Student: Which surface of the target does this binder cover?

Tutor: The target is the ferric uptake regulation protein from a Marinimicrobia bacterium. The binder, a 90-residue minibinder, lays several strands across a patch of helices and neighboring loops, where charged, polar and nonpolar side chains mix. All structures and binding effects discussed here are model predictions, not experimental findings.

Student: Here is the target sequence: MVMTDSELKKFKNILKDENLKMTPQRVEVFRQVCDSNEHQESEEIFISLRKRDVNISRATVYRTMDILYQYDLVQRMDIGDGKWRYEHWLDYNQHDHLICIRCGTIVEFLNTQMEEIQNNVAKKFDYELIRHVHQLFGLCKQCRKTPVSVH

And here is the starting binder, our first reference: MRKVKASEVNRLKGGEEVEVEFEGETYDVEVYVPPDQSVYVAVQDEDDDIEEVFIKQGETGEVRFESGVVFEFENSTEPNIVILLKVRRL

Predicted starting complex, target first:
Amino acid sequence: MVMTDSELKKFKNILKDENLKMTPQRVEVFRQVCDSNEHQESEEIFISLRKRDVNISRATVYRTMDILYQYDLVQRMDIGDGKWRYEHWLDYNQHDHLICIRCGTIVEFLNTQMEEIQNNVAKKFDYELIRHVHQLFGLCKQCRKTPVSVH
Amino acid sequence: MRKVKASEVNRLKGGEEVEVEFEGETYDVEVYVPPDQSVYVAVQDEDDDIEEVFIKQGETGEVRFESGVVFEFENSTEPNIVILLKVRRL
């Protein structure tokens, strides 16, 4: 997935409204989320940027992720451990998530029958459906083969 | 971006970025306050060098540059407020 020119312009305007400079480092935070196939928490994003020799602070990463989420440039999820994990938000590519409660593995899926049901519910109550969040929690194939630890 | 004087005590809000001038050089200060009210403060000089400090609520912390410039901060007990106490050169 790739950050579009339209998204970059929106990001620039948002930073201006928040009295923050448009810096290459902040762009790299957004690019890291867009280029990643992982659902990273902010600390993992920071570590990934540091590994690529991006000169950036935790303050910048964490603040930038809050802004990106606030303005709908990224989505986030909590898989039950109280930590926010982020993904690039795309209007046309809204996936649902199947989450392993043991290892945290996330499978993205799309089911058109479920989407039809959701749309029908929104129509029944005269709502314009803007987005949905649907998470299924279970055990992945690997974790099902391993005895569950007591903790 | 708000500009503040290094000669004054400055109150900064979480999520804010301010510009501080000290001895002819400009520094960018960025403050992030997570929900537990700890603080990350990052300061960037004109050479793009970044120094960062983590400060628990109610404590003070310093950011020090190789040039000898030191920024002193207090994570106040007032929610979402960080105080830039002073800037000095060692």

What does Y32I do? The binder's Y32 rests against the target's A59, Y62 and R63 and hydrogen bonds to D66.

Tutor: Predicted affinity falls sharply. No reliable bound arrangement emerges, so the new contacts are unknown. Isoleucine has neither the broad ring nor the hydroxyl, and probably cannot cover this stretch of target helix.

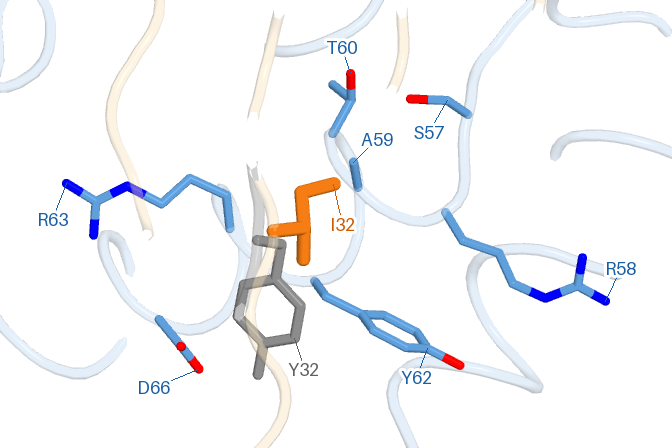
Y32I is overlaid on the reference pose near the target's A59, Y62, R63 and D66, with the old side chain gray, the new one orange and target residues blue. Dashes in these pictures mark polar contacts in a single prediction; only those that persist from model to model count as bonds in the text.

Student: The binder's I50, on strand 6, touches the target's loop residues N55 and I56. How does I50T fare?

Tutor: It is computed to be unfavorable, and the binder's placement becomes uncertain. Threonine branches like isoleucine but is shorter and more polar, so it likely offers the loop less nonpolar surface.

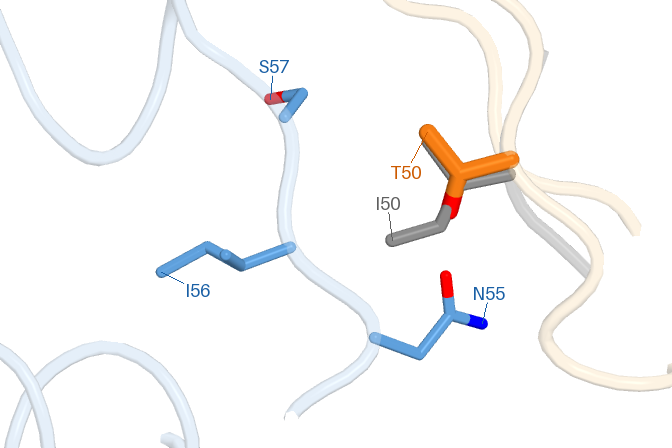
I50T is shown beside the target's N55, I56 and S57.

Student: What about Y32L, replacing the ring that meets the target's A59, Y62 and R63?

Tutor: Predicted affinity falls far below the reference, with no dependable model of the complex. Leucine branches farther from the backbone than isoleucine yet fares similarly, which suggests that hydrophobicity alone is not enough here.

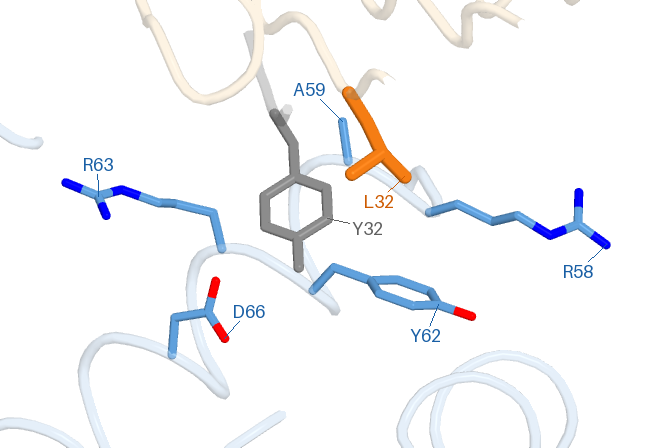
Y32L appears with the target's A59, Y62, R63 and D66.

Student: The binder's E52 lies against the target's S57 and R58 and hydrogen bonds to the backbone of R58 and A59. What happens with E52N?

Tutor: The mutation is computed to be strongly unfavorable, and the binding mode is unresolved. Those target residues sit where a loop enters a helix, a place where exposed backbone NH groups often welcome a carboxylate. Asparagine, shorter and neutral, is probably a poor partner for them.

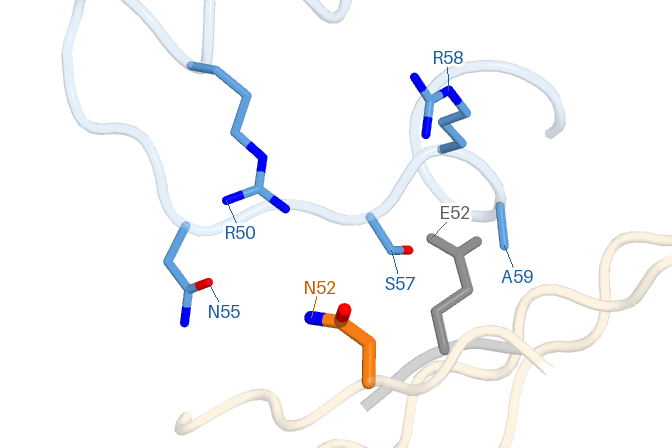
E52N is drawn near the target's S57, R58 and A59.

Student: And I50E, where isoleucine meets the target's N55 and I56?

Tutor: Predicted affinity falls steeply, leaving no trustworthy contacts to inspect. Pressing a carboxylate against the loop would mean shedding water, presumably without enough compensation.

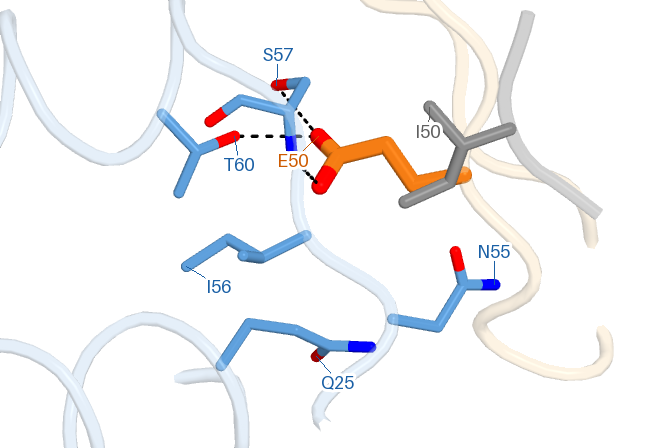
I50E is shown with the target's N55, I56, S57 and T60.

Student: The binder's Y32 gives its hydroxyl to the target's D66 while its ring lies on the helix. How does Y32S compare?

Tutor: It is computed to be highly unfavorable, and the binder has no well-defined position. Serine has a hydroxyl too, but likely holds it too near the backbone to reach D66, and the ring is gone.

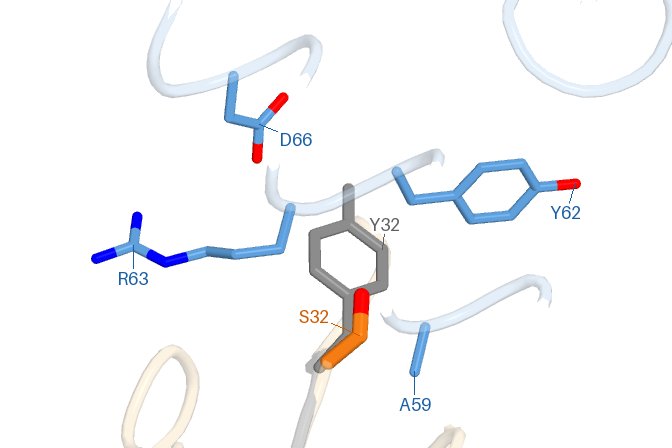
Y32S is superimposed on the reference pose by the target's A59, Y62, R63 and D66.

Student: What does I50H do to the contact with the target's N55 and I56?

Tutor: There is a large fall in predicted affinity, and the complex cannot be modelled with confidence. A flat, polar imidazole seems a poor substitute for an aliphatic side chain against this loop.

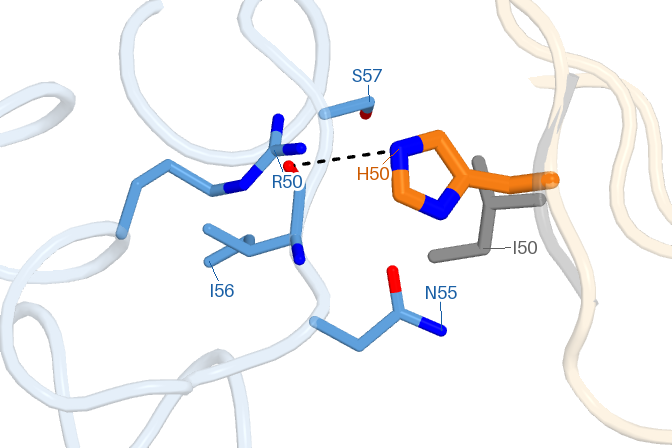
I50H appears beside the target's R50, N55, I56 and S57.

Student: On strand 4, the binder's D28 forms a salt bridge with the target's K21. What about D28W?

Tutor: This design is computed to be much less favorable than the reference, with no convincing bound structure. Tryptophan removes the charge that pairs with lysine and adds considerable bulk. Either could be responsible.

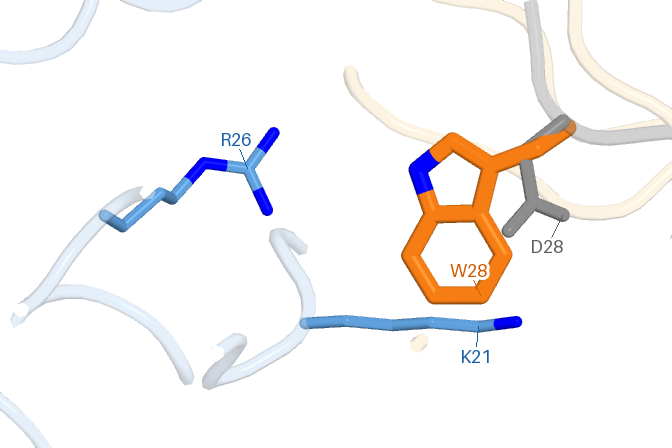
D28W is overlaid on the reference pose near the target's K21 and R26.

Student: How does I50L do, again at the position touching the target's N55 and I56?

Tutor: Predicted affinity rises, and this design becomes the reference. L50 keeps both contacts and also reaches the target's S57. Leucine is as large and nonpolar as isoleucine, so its different branching probably fits the loop better.

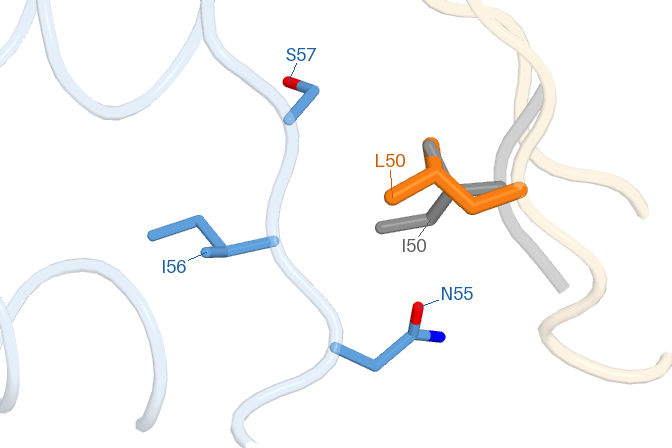
I50L is shown against the target's N55, I56 and S57.

Student: With L50 carried forward, what does E52M do? The glutamate still contacts the target's S57 and R58 and bonds to the backbone of R58 and A59.

Tutor: It is computed to be very unfavorable, and no clear docking arrangement remains. Methionine has roughly glutamate's reach but no carboxylate, suggesting that length cannot replace those hydrogen bonds.

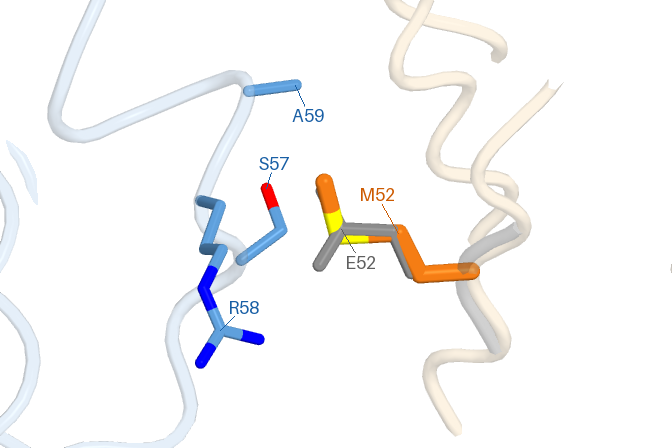
E52M is laid over the reference pose at the target's S57, R58 and A59.

Student: In the reference, the binder's E17 on strand 3 hydrogen bonds to the backbone of the target's K21 and forms a salt bridge with R26. What about E17D?

Tutor: Predicted affinity is essentially unchanged, so the reference keeps E17. D17 retains the bridge to R26 and loses the backbone bond, while touching the target's L20 and pairing with R63. The gains and the loss may roughly cancel.

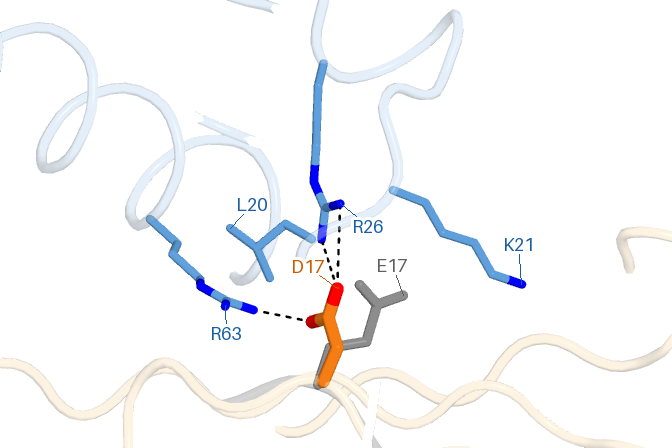
E17D is drawn among the target's L20, K21, R26 and R63.

Student: The binder's A42, on strand 5, only grazes the target's S57 and A59. What follows from A42R?

Tutor: Predicted affinity falls a long way, and the binder cannot be placed reliably. The alanine likely occupies a tight space, where arginine would crowd the target and bring positive charge near its R58.

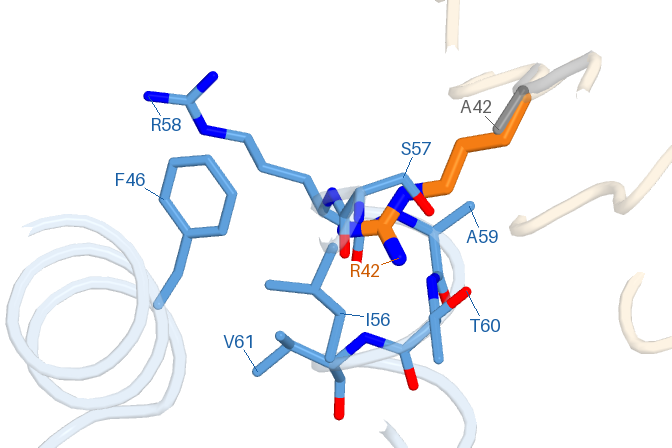
A42R is superimposed on the reference pose near the target's S57, R58, A59 and T60.

Student: On the same strand, the binder's V39 has no consistent contact with the target. What does V39A do?

Tutor: It is computed to be favorable and joins I50L in the reference. A39 makes no lasting target contact either, so the contacts do not explain the gain. An indirect effect is conceivable, since the binder's neighboring Y40 lies against the target's R58, A59 and Y62.

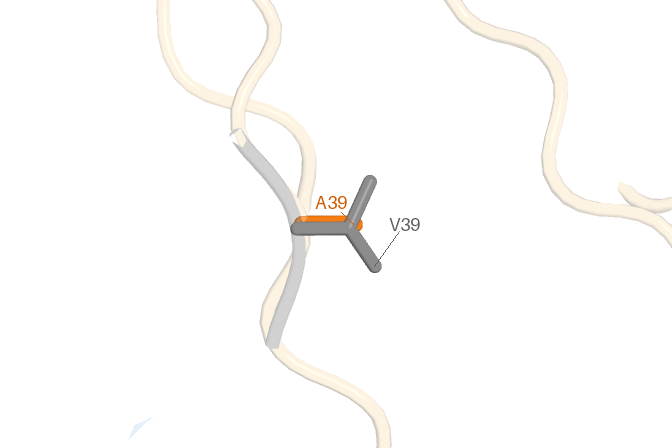
V39A is shown with no target residue close enough to draw.

Student: And P34K? That binder proline, on strand 4, also lacks a regular partner on the target.

Tutor: Predicted affinity rises, making I50L+V39A+P34K the reference. K34 has no persistent target contact, so the reason is unclear. Replacing proline restores a backbone NH and might suit the strand better, but that is conjecture.

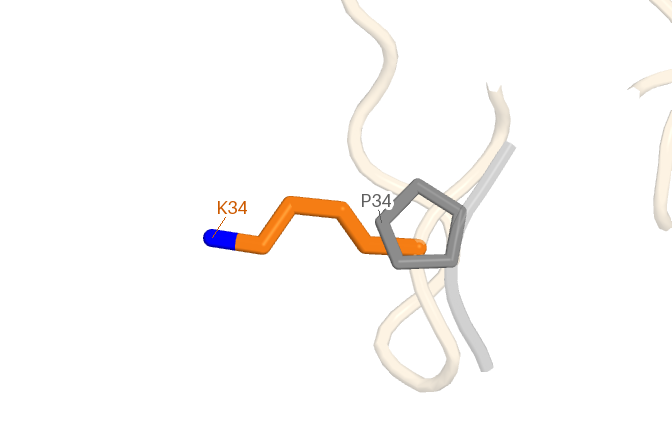
P34K is shown without target residues, as none lies close enough.

Student: What happens with E52W, at the glutamate that bonds to the backbone of the target's R58 and A59?

Tutor: The mutation is computed to be strongly unfavorable, and the bound geometry is uncertain. An indole cannot accept hydrogen bonds as a carboxylate does, and it may be too large. With asparagine and methionine also faring poorly, the missing carboxylate is the simplest shared explanation.

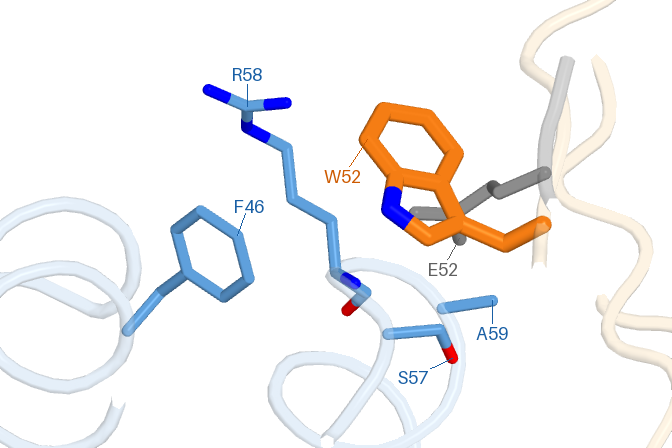
E52W appears with the target's F46, S57, R58 and A59.

Student: The binder's G15, on strand 3, hydrogen bonds through its backbone to the target's R63. How does G15Q fare?

Tutor: Predicted affinity falls. Q15 keeps that bond, rests against R63 and adds a hydrogen bond to the target's D66. Meanwhile, the binder's E17 loses its bond to the backbone of the target's K21 and touches L20. Fitting glutamine in may shift the strand at a cost that outweighs the added contacts.

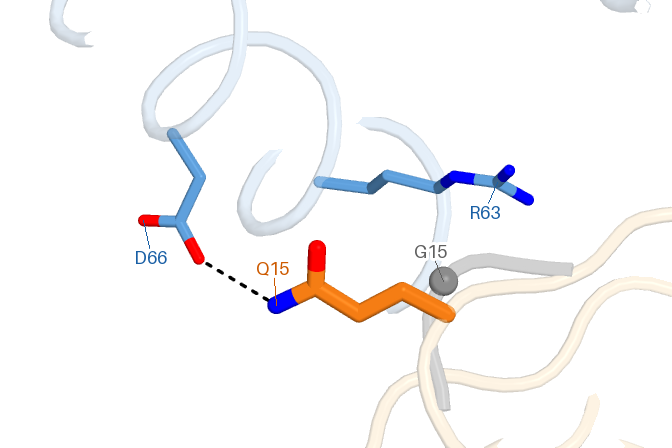
G15Q is drawn beside the target's R63 and D66.

Student: In the reference, the binder's Y32 lies against the target's A59, Y62, R63 and D66 and hydrogen bonds to D66. What about Y32W?

Tutor: It is computed to be far less favorable. W32 touches the same residues but lacks the hydrogen bond to D66, and the binder's E17 gains contact with the target's L20. Taken with isoleucine, leucine and serine, this suggests the site prefers a ring of tyrosine's shape with a hydroxyl at its tip.

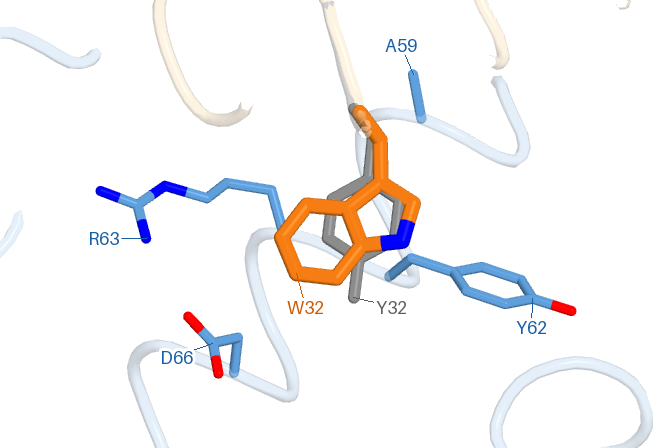
Y32W is shown against the target's A59, Y62, R63 and D66.

Student: Which design comes out best overall?

Tutor: It is I50L+V39A+P34K, with a confidently modelled interface and predicted affinity far above the start. Its sequence is: MRKVKASEVNRLKGGEEVEVEFEGETYDVEVYVKPDQSAYVAVQDEDDDLEEVFIKQGETGEVRFESGVVFEFENSTEPNIVILLKVRRL

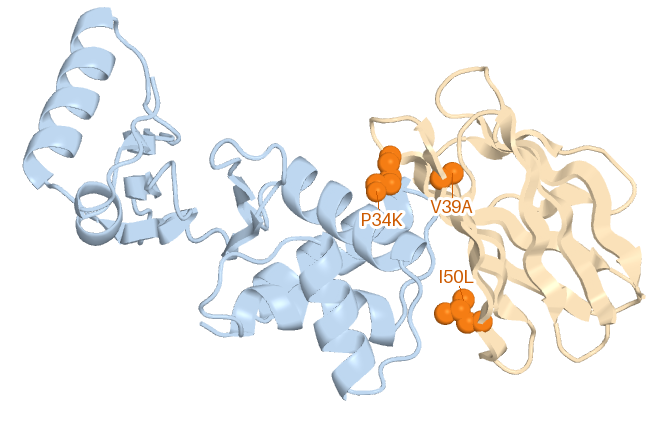
The whole final complex has the target in pale blue and the binder in pale orange, with side chains that differ from the start as orange spheres.

Student: So what does this target want from a binder?

Tutor: The predictions favor tyrosine at binder position 32, covering the target helix and bonding to D66, and glutamate at 52, meeting the backbone of the target's R58 and A59. At binder position 50 they favor an aliphatic side chain against the loop from N55 to S57, with leucine the best of those tried.

The target's K21 and R26 are met by binder acids: D28 pairs with the lysine, and E17 and E30 with the arginine. Aspartate serves about as well at 17. The binder's E30, Y40 and D48 all make modelled contacts, but no mutation tests their importance. Its A39 and K34 are favored for reasons the contacts do not reveal.

The predictions argue against polar or charged residues at binder position 50, losing the carboxylate at 52, replacing Y32, or putting tryptophan at 28. They also favor leaving G15 and A42 small, since a longer side chain can lower predicted affinity even when, as with Q15, it adds contacts.